# Fitting an antibody Fv to a helix-turn-helix regulator

An aspartate stands out amid the mostly hydrophobic and basic side chains of this helical site. The target is a helix-turn-helix transcriptional regulator from Enterobacteriaceae, and the binder is an antibody Fv. All structures and binding outcomes here are computer predictions, not measurements.

Target sequence: MDSYKIAYLLSRIHEIEPLVYSLSVSTDITFTEKIKKIIESDLSRNWKLMDLRDILHMSEVSIRKKLEKENNNFNALVLDIRMHHAAKMITSTEKHINSIAYDVGYTSTSYFIRNFKSYFGITPKQFSLKVKRNN

Starting binder: VH: QVQLVQSGAEVKKPGASVKVSCKGSGYTSTVYAMHWVRQAPGQRLEWIGEIIIQVNLIRYNQKFKGRVTLTVDISASTAYMELSSLRSEDTAVYYCARMRLALKSNNIWGQGTLVTVSS VL: DVVMTQSPLSLPVTPGEPASISCRSSQSLLFSNGKTYLNWYLQKPGQSPQLLIYGASNRASGVPDRFSGSGSGTDFTLKISRVEAEDVGVYYCMQQLERPHTFGQGTKVEIK

Predicted structure:
Amino acid sequence: MDSYKIAYLLSRIHEIEPLVYSLSVSTDITFTEKIKKIIESDLSRNWKLMDLRDILHMSEVSIRKKLEKENNNFNALVLDIRMHHAAKMITSTEKHINSIAYDVGYTSTSYFIRNFKSYFGITPKQFSLKVKRNN
Amino acid sequence: QVQLVQSGAEVKKPGASVKVSCKGSGYTSTVYAMHWVRQAPGQRLEWIGEIIIQVNLIRYNQKFKGRVTLTVDISASTAYMELSSLRSEDTAVYYCARMRLALKSNNIWGQGTLVTVSS
Amino acid sequence: DVVMTQSPLSLPVTPGEPASISCRSSQSLLFSNGKTYLNWYLQKPGQSPQLLIYGASNRASGVPDRFSGSGSGTDFTLKISRVEAEDVGVYYCMQQLERPHTFGQGTKVEIK
């Protein structure tokens, strides 16, 4: 069940306190986690805030404010997601770096490498060597 | 709200080891670094090292090479810093701090753990 | 190691007056992605450090507007436009461009 269907179901249930509490515990996800799942459903897409506006039927201001309440912002969240998946792909696959860059939403391999190095403090190649040597 | 709770103060003899724990709470789906920093009495803050939790990438300050070990128990949401071959100059408050890699700006610090090394 | 140098090291202030703290790095903190890796922290008496400014000029969440950071390259400034009693403590700059990450000596701000 995707995140918007969960949100819809929650909006229809508020009849008794024990039931609402139980459902809240089992389906309580943050707005950040909801955005993360949307982005991960199409990771190679060049995600912009207006894409979320159209998907969520929320203004960009509202999306920004809800993320800020969780100490987050859209660009940082996208960077976290892209870098996390890139690192996993380097660790678990034999894909070339340029393929990984495109798979996580970059159109430029060199820009991907700069962002990866800024994020992790080492290049994708150095990261690959380090994690394989430790395994 | 995410919090970092550290283990209690410790008194150790020279040559011993200490293992400080740092337990996180809340949601951990994002990639972050756990940093360890210490502050000896009246001194500036000093970076010990970092572990990037989800990819187990570890970096140490060379000053501590061979004496410090950083580990994580993901299932317990707990990071550990072990410092061995303790000396009196290792007496300090030890902090864990969680940094969000995307911003290099996380403002989540543990409460600190006083480690006293004395004969 | 990148050396971080703060001045002044002691800054007695009168509430309501402005304050300014300087931090200089031994090398540029500007990375090729256009970002600057300089943070400011406040450590209040008996407390853990707390982040005030990241990326030289961005206020952390919940930090009052009276705090501002500026500068680029090797020279950075933290300003408090109107000092309040709760602003006392030790202020640190820190660089996160190179490892080991390094802190300035600290600037002790206290009410005179």

H: and L: mark the binder's heavy and light chains, each numbered sequentially, and unprefixed residues belong to the target.

## H:serine 29 and H:valine 31 to glutamate, H:glutamine 54 to valine, H:arginine 100 to phenylalanine

Initially, H:Ser29 hydrogen-bonds to Glu33 and H:Gln54 to His84, while H:Val31 touches His84 and Tyr119. H:Arg100 forms a salt bridge with that aspartate, Asp80.

Against the starting design, these replacements are predicted to make a far poorer binder. No reliable pose emerges. Losing the bridge while adding acids nearby could explain it, but the effects cannot be separated.

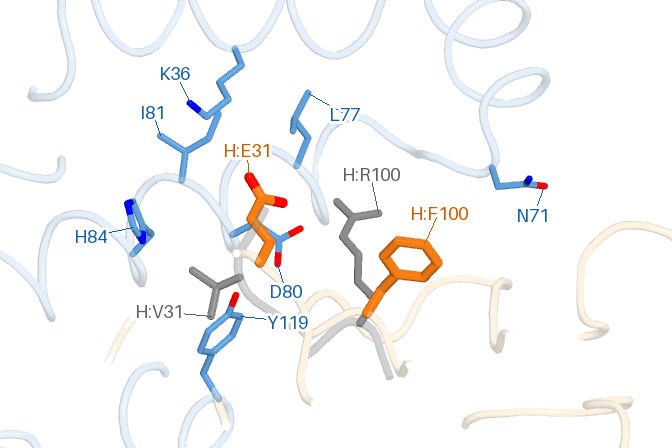
H:arginine 100 to phenylalanine and H:valine 31 to glutamate, overlaid on the earlier pose near Asp80, His84 and Tyr119, with old side chains gray, new ones orange and target residues blue. In every panel, a dashed line is a polar contact in that particular model; some don't hold up in repeat predictions, and the text doesn't count them.

## H:leucine 101 to methionine

H:Leu101, in CDR-H3, rests against Tyr119. With methionine, the target is expected to be held more tightly, and this mutant becomes the current lead.

The Tyr119 contact persists, the pose shifts, and the H:Ala102 backbone gains a hydrogen bond to Asp80. An unbranched, flexible side chain may let the loop settle better.

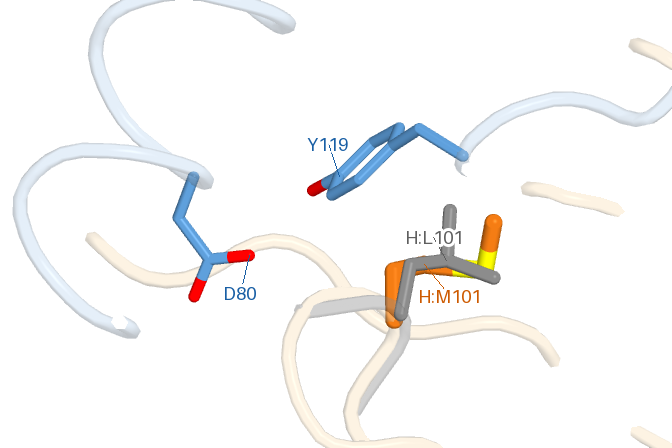
H:leucine 101 to methionine beside Asp80 and Tyr119, with the old binder overlaid on the new pose.

## H:alanine 102 to proline, L:glutamine 96 to alanine

Besides bonding to Asp80, H:Ala102 sits against Ala76 and Leu79. L:Gln96 has no lasting target contact.

The modelled interface is much less stable after these replacements, and its geometry is uncertain. Proline is the likelier culprit, since it lacks the backbone NH needed to bond to Asp80.

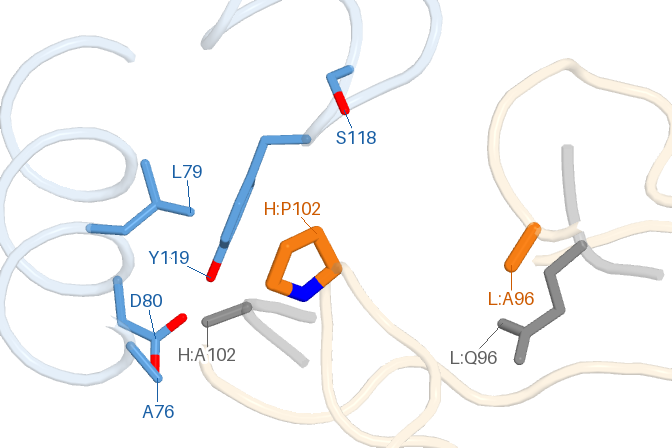
H:alanine 102 to proline and L:glutamine 96 to alanine, with Ala76, Leu79, Asp80 and Tyr119.

## L:tyrosine 37 to phenylalanine

L:Tyr37, in CDR-L1, hydrogen-bonds to Ser118. Removing its hydroxyl shifts predicted binding favorably, so the replacement is kept.

The ring now packs against Ser118. Perhaps the hydrogen bond does not repay the cost of pulling the hydroxyl out of water.

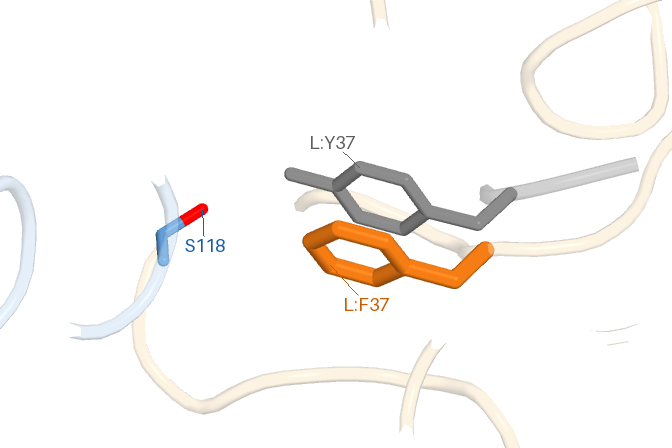
L:tyrosine 37 to phenylalanine next to Ser118.

## H:valine 31 to methionine, H:methionine 101 to leucine, H:lysine 104 to phenylalanine, L:phenylalanine 37 to tyrosine

H:Val31 contacts Asp80, His84 and Tyr119. H:Met101 lies on Tyr119 and L:Phe37 on Ser118, while H:Lys104 grazes both.

This mutant is predicted to badly underperform the current lead. H:Met31 reaches Phe120 and H:Phe104 meets Ser118 and Tyr119, while H:Leu101 keeps Tyr119 and L:Tyr37 only skims Ser118. Undoing both earlier gains probably outweighs any added packing.

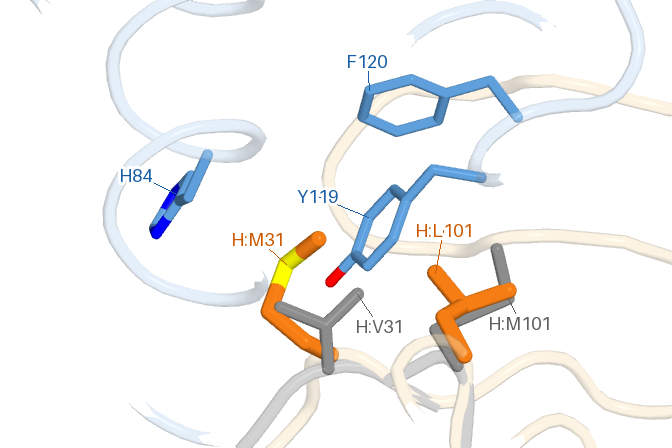
H:valine 31 to methionine and H:methionine 101 to leucine near His84, Tyr119 and Phe120, with the old binder overlaid on the new pose.

## L:serine 32 to phenylalanine

L:Ser32 only brushes Arg114. Against the current lead, phenylalanine is predicted to give a much poorer binder.

The ring lies against Tyr111 and Arg114, but H:Val31 loses Tyr119, L:Phe31 loses Lys117, and H:Gln54 loses its backbone hydrogen bond to Lys88. The bulk seems to lever the Fv away from contacts elsewhere.

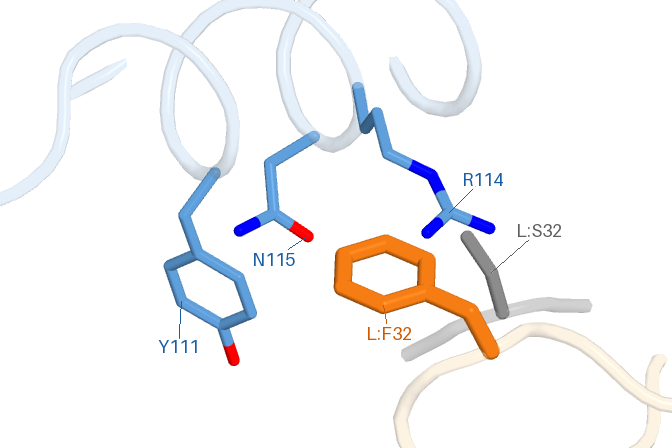
L:serine 32 to phenylalanine near Tyr111, Arg114 and Asn115, with the old binder overlaid on the new pose.

## H:methionine 101 to lysine, L:serine 32 to aspartate

H:Met101 leans on Tyr119, and L:Ser32 just reaches Arg114. Should both be replaced, the target is expected to be held far more weakly.

There is no dependable pose to inspect. Aspartate looks reasonable near Arg114, so suspicion falls on burying lysine's charge among aromatic rings.

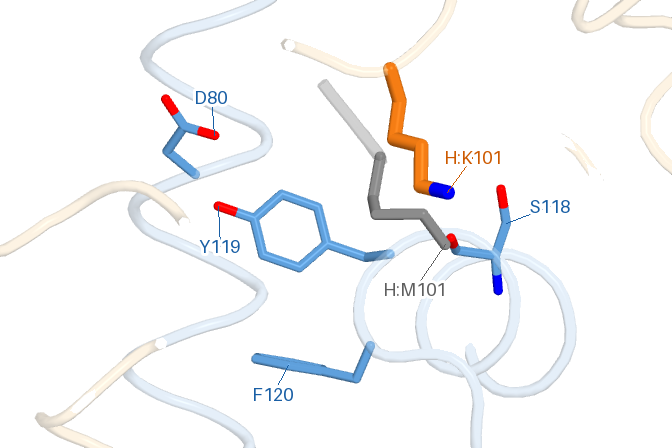
H:methionine 101 to lysine among Asp80, Ser118, Tyr119 and Phe120.

## H:alanine 102 to isoleucine

H:Ala102 nestles against Ala76 and Leu79, its backbone bonded to Asp80. After this replacement, the computed interface is far less stable, with no convincing pose. With the surrounding loops as they stand, a larger, branched side chain may not fit.

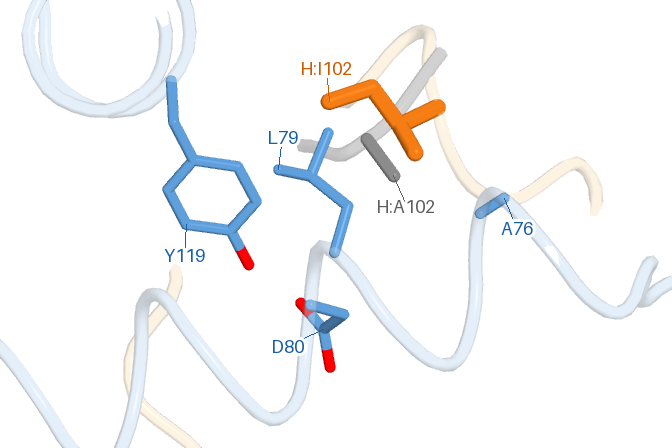
H:alanine 102 to isoleucine beside Ala76, Leu79, Asp80 and Tyr119.

## H:arginine 100 to leucine

H:Arg100 pairs with Asp80 and hydrogen-bonds to Asn72. Placing leucine here shifts predicted binding sharply for the worse, and the binder cannot be placed reliably. Leucine can make neither polar interaction, which suggests that the arginine anchors CDR-H3.

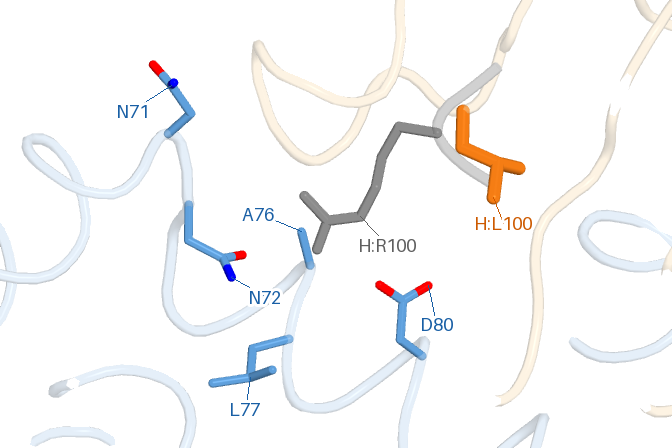
H:arginine 100 to leucine, overlaid on the earlier pose near Asn72, Ala76 and Asp80.

## H:valine 31 to glycine, H:alanine 102 to isoleucine, H:lysine 104 to phenylalanine, L:histidine 101 to leucine

H:Val31 covers Asp80, His84 and Tyr119, while H:Ala102 meets Ala76, Leu79 and Asp80. H:Lys104 hardly reaches the target, and L:His101 makes no steady contact.

With all four replacements, the binder is predicted to outperform the current lead, and all are carried forward. H:Ile102 contacts Ala76, Leu79 and Tyr119, though the backbone bond to Asp80 goes. H:Gly31 makes little contact, but its neighbor H:Thr30 now hydrogen-bonds to Lys36 and packs against Asp80 and His84. Neither H:Phe104 nor L:Leu101 engages steadily, and H:Gln54 and H:Leu103 lose contacts.

Isoleucine alone fares badly, so context matters. Glycine plausibly frees room around Tyr119 for it.

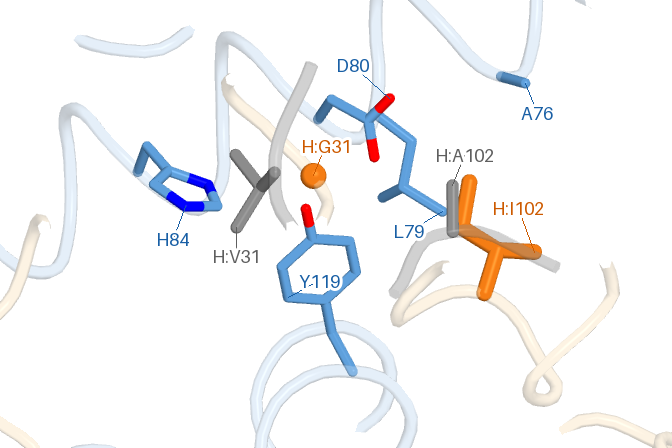
H:alanine 102 to isoleucine and H:valine 31 to glycine, with Ala76, Leu79, Asp80, His84 and Tyr119.

## H:arginine 100 to asparagine, L:serine 32 to glutamine

H:Arg100 still holds Asp80 and Asn72, and L:Ser32 skims Arg114. These replacements are predicted to leave a far poorer binder than the current lead.

L:Gln32 rests on Arg114, but H:Asn100 finds no steady partner. A short, neutral side chain apparently cannot stand in for arginine's reach and charge.

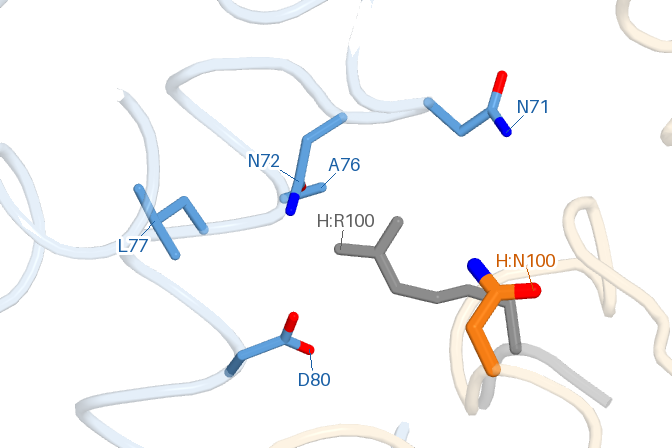
H:arginine 100 to asparagine near Asn72, Ala76 and Asp80.

## H:arginine 59 to threonine

H:Arg59, in CDR-H2, hydrogen-bonds to the Phe120 backbone. With threonine, the target is expected to be held about equally tightly, so the current lead stays.

H:Thr59 bonds to Lys130 instead, L:Glu98 gains a salt bridge with Lys117, and H:Thr30 loses Lys36. These exchanges seem to cancel.

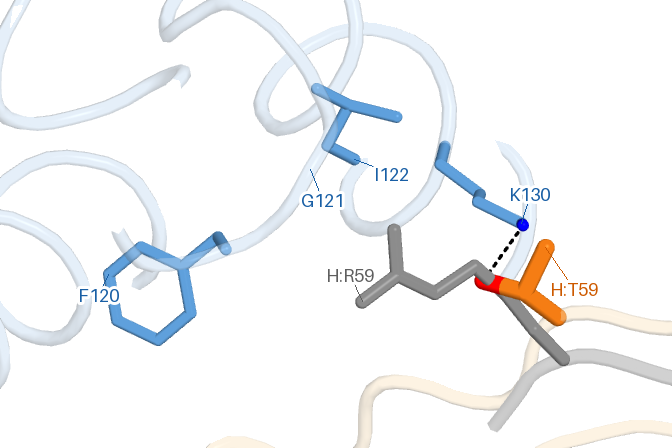
H:arginine 59 to threonine near Phe120, Gly121, Ile122 and Lys130.

## H:glycine 31 to valine

H:Gly31 lightly touches Asp80, His84 and Tyr119. With valine restored, the modelled interface is much less stable and has no trustworthy pose.

This isolates glycine's importance in the current lead. Valine is tolerated alongside H:Ala102, so it may compete with H:Ile102 for space at Tyr119.

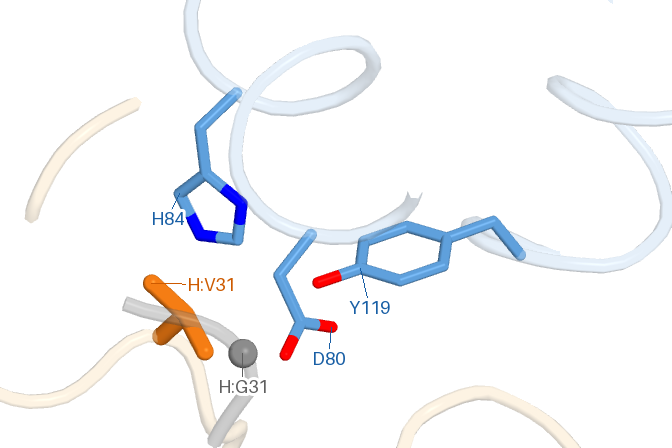
H:glycine 31 to valine, overlaid on the earlier pose beside Asp80, His84 and Tyr119.

## L:phenylalanine 31 to aspartate, L:glutamine 96 to alanine

L:Phe31 lies across Arg114, Lys117 and Ser118, while L:Gln96 has no regular partner on the target. Together the replacements shift computed binding favorably, and both are kept.

L:Asp31 hydrogen-bonds to Ser118, and L:Asn33 moves its bond from Ser118 to Asn115. An acid probably suits this basic patch better than a ring does. L:Ala96 makes no steady contact, though it could help indirectly.

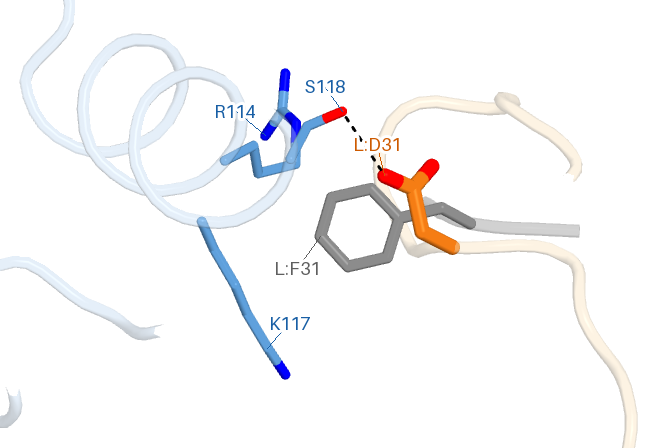
L:phenylalanine 31 to aspartate beside Arg114, Lys117 and Ser118.

## H:glycine 31 and H:leucine 57 to phenylalanine, H:methionine 101 to alanine, L:asparagine 33 to aspartate

H:Gly31 grazes Asp80, His84 and Tyr119, and H:Leu57 contacts Ile122, Phe127 and Lys130. H:Met101 spans Tyr119 and Phe120, while L:Asn33 engages Arg114 and Asn115.

This mutant is predicted to underperform the current lead and is dropped. H:Phe31 finds room between Lys36 and His84, H:Phe57 trades Ile122 for Val131, and L:Asp33 forms a salt bridge with Arg114. However, H:Thr30 loses its contacts and H:Ala101 misses Phe120, losses that may outweigh the gains.

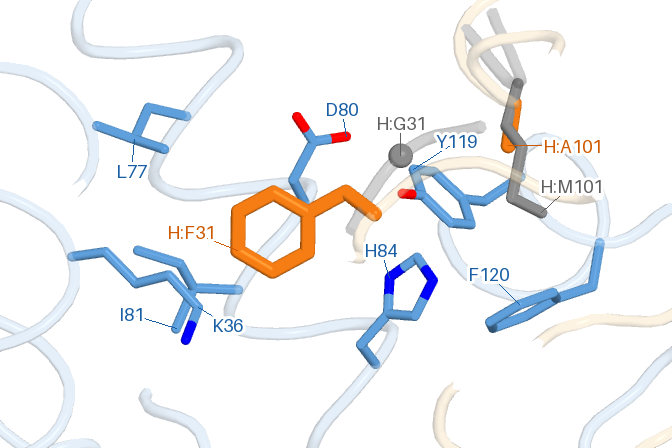
H:glycine 31 to phenylalanine and H:methionine 101 to alanine, with Lys36, Asp80, His84, Tyr119 and Phe120.

## What the target wants

The best design overall is the mutant that introduces L:Asp31 and L:Ala96, predicted to bind far better than the start. It also carries H:Gly31, H:Met101, H:Ile102, H:Phe104, L:Phe37 and L:Leu101.

Final binder: VH: QVQLVQSGAEVKKPGASVKVSCKGSGYTSTGYAMHWVRQAPGQRLEWIGEIIIQVNLIRYNQKFKGRVTLTVDISASTAYMELSSLRSEDTAVYYCARMRMILFSNNIWGQGTLVTVSS VL: DVVMTQSPLSLPVTPGEPASISCRSSQSLLDSNGKTFLNWYLQKPGQSPQLLIYGASNRASGVPDRFSGSGSGTDFTLKISRVEAEDVGVYYCMQALERPLTFGQGTKVEIK

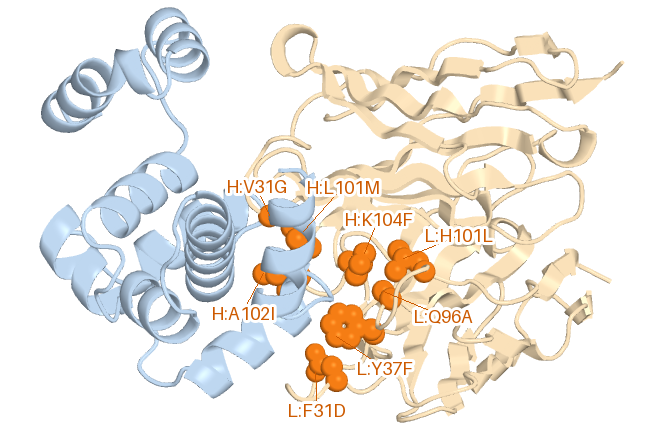
The final complex, with the target pale blue, the binder pale orange and side chains that differ from the start as orange spheres.

The predictions favor a CDR-H3 with arginine at H:100 for Asp80 and flexible, hydrophobic methionine at H:101 for Tyr119 and Phe120. Isoleucine at H:102 suits Ala76 and Leu79 when accompanied by glycine at H:31, with H:Thr30 reaching Lys36. In CDR-H2, aliphatic H:Ile52, H:Val55 and H:Leu57 cover the surface around Phe120 and Phe127, though none is tested alone. On the light chain, the favored design has phenylalanine at L:37 and small polar or acidic residues facing Arg114, Asn115 and Ser118.

The predictions argue against removing H:Arg100, pairing H:Val31 with H:Ile102 or putting a bulky ring at L:32. Less certainly, they also disfavor lysine at H:101 and proline at H:102.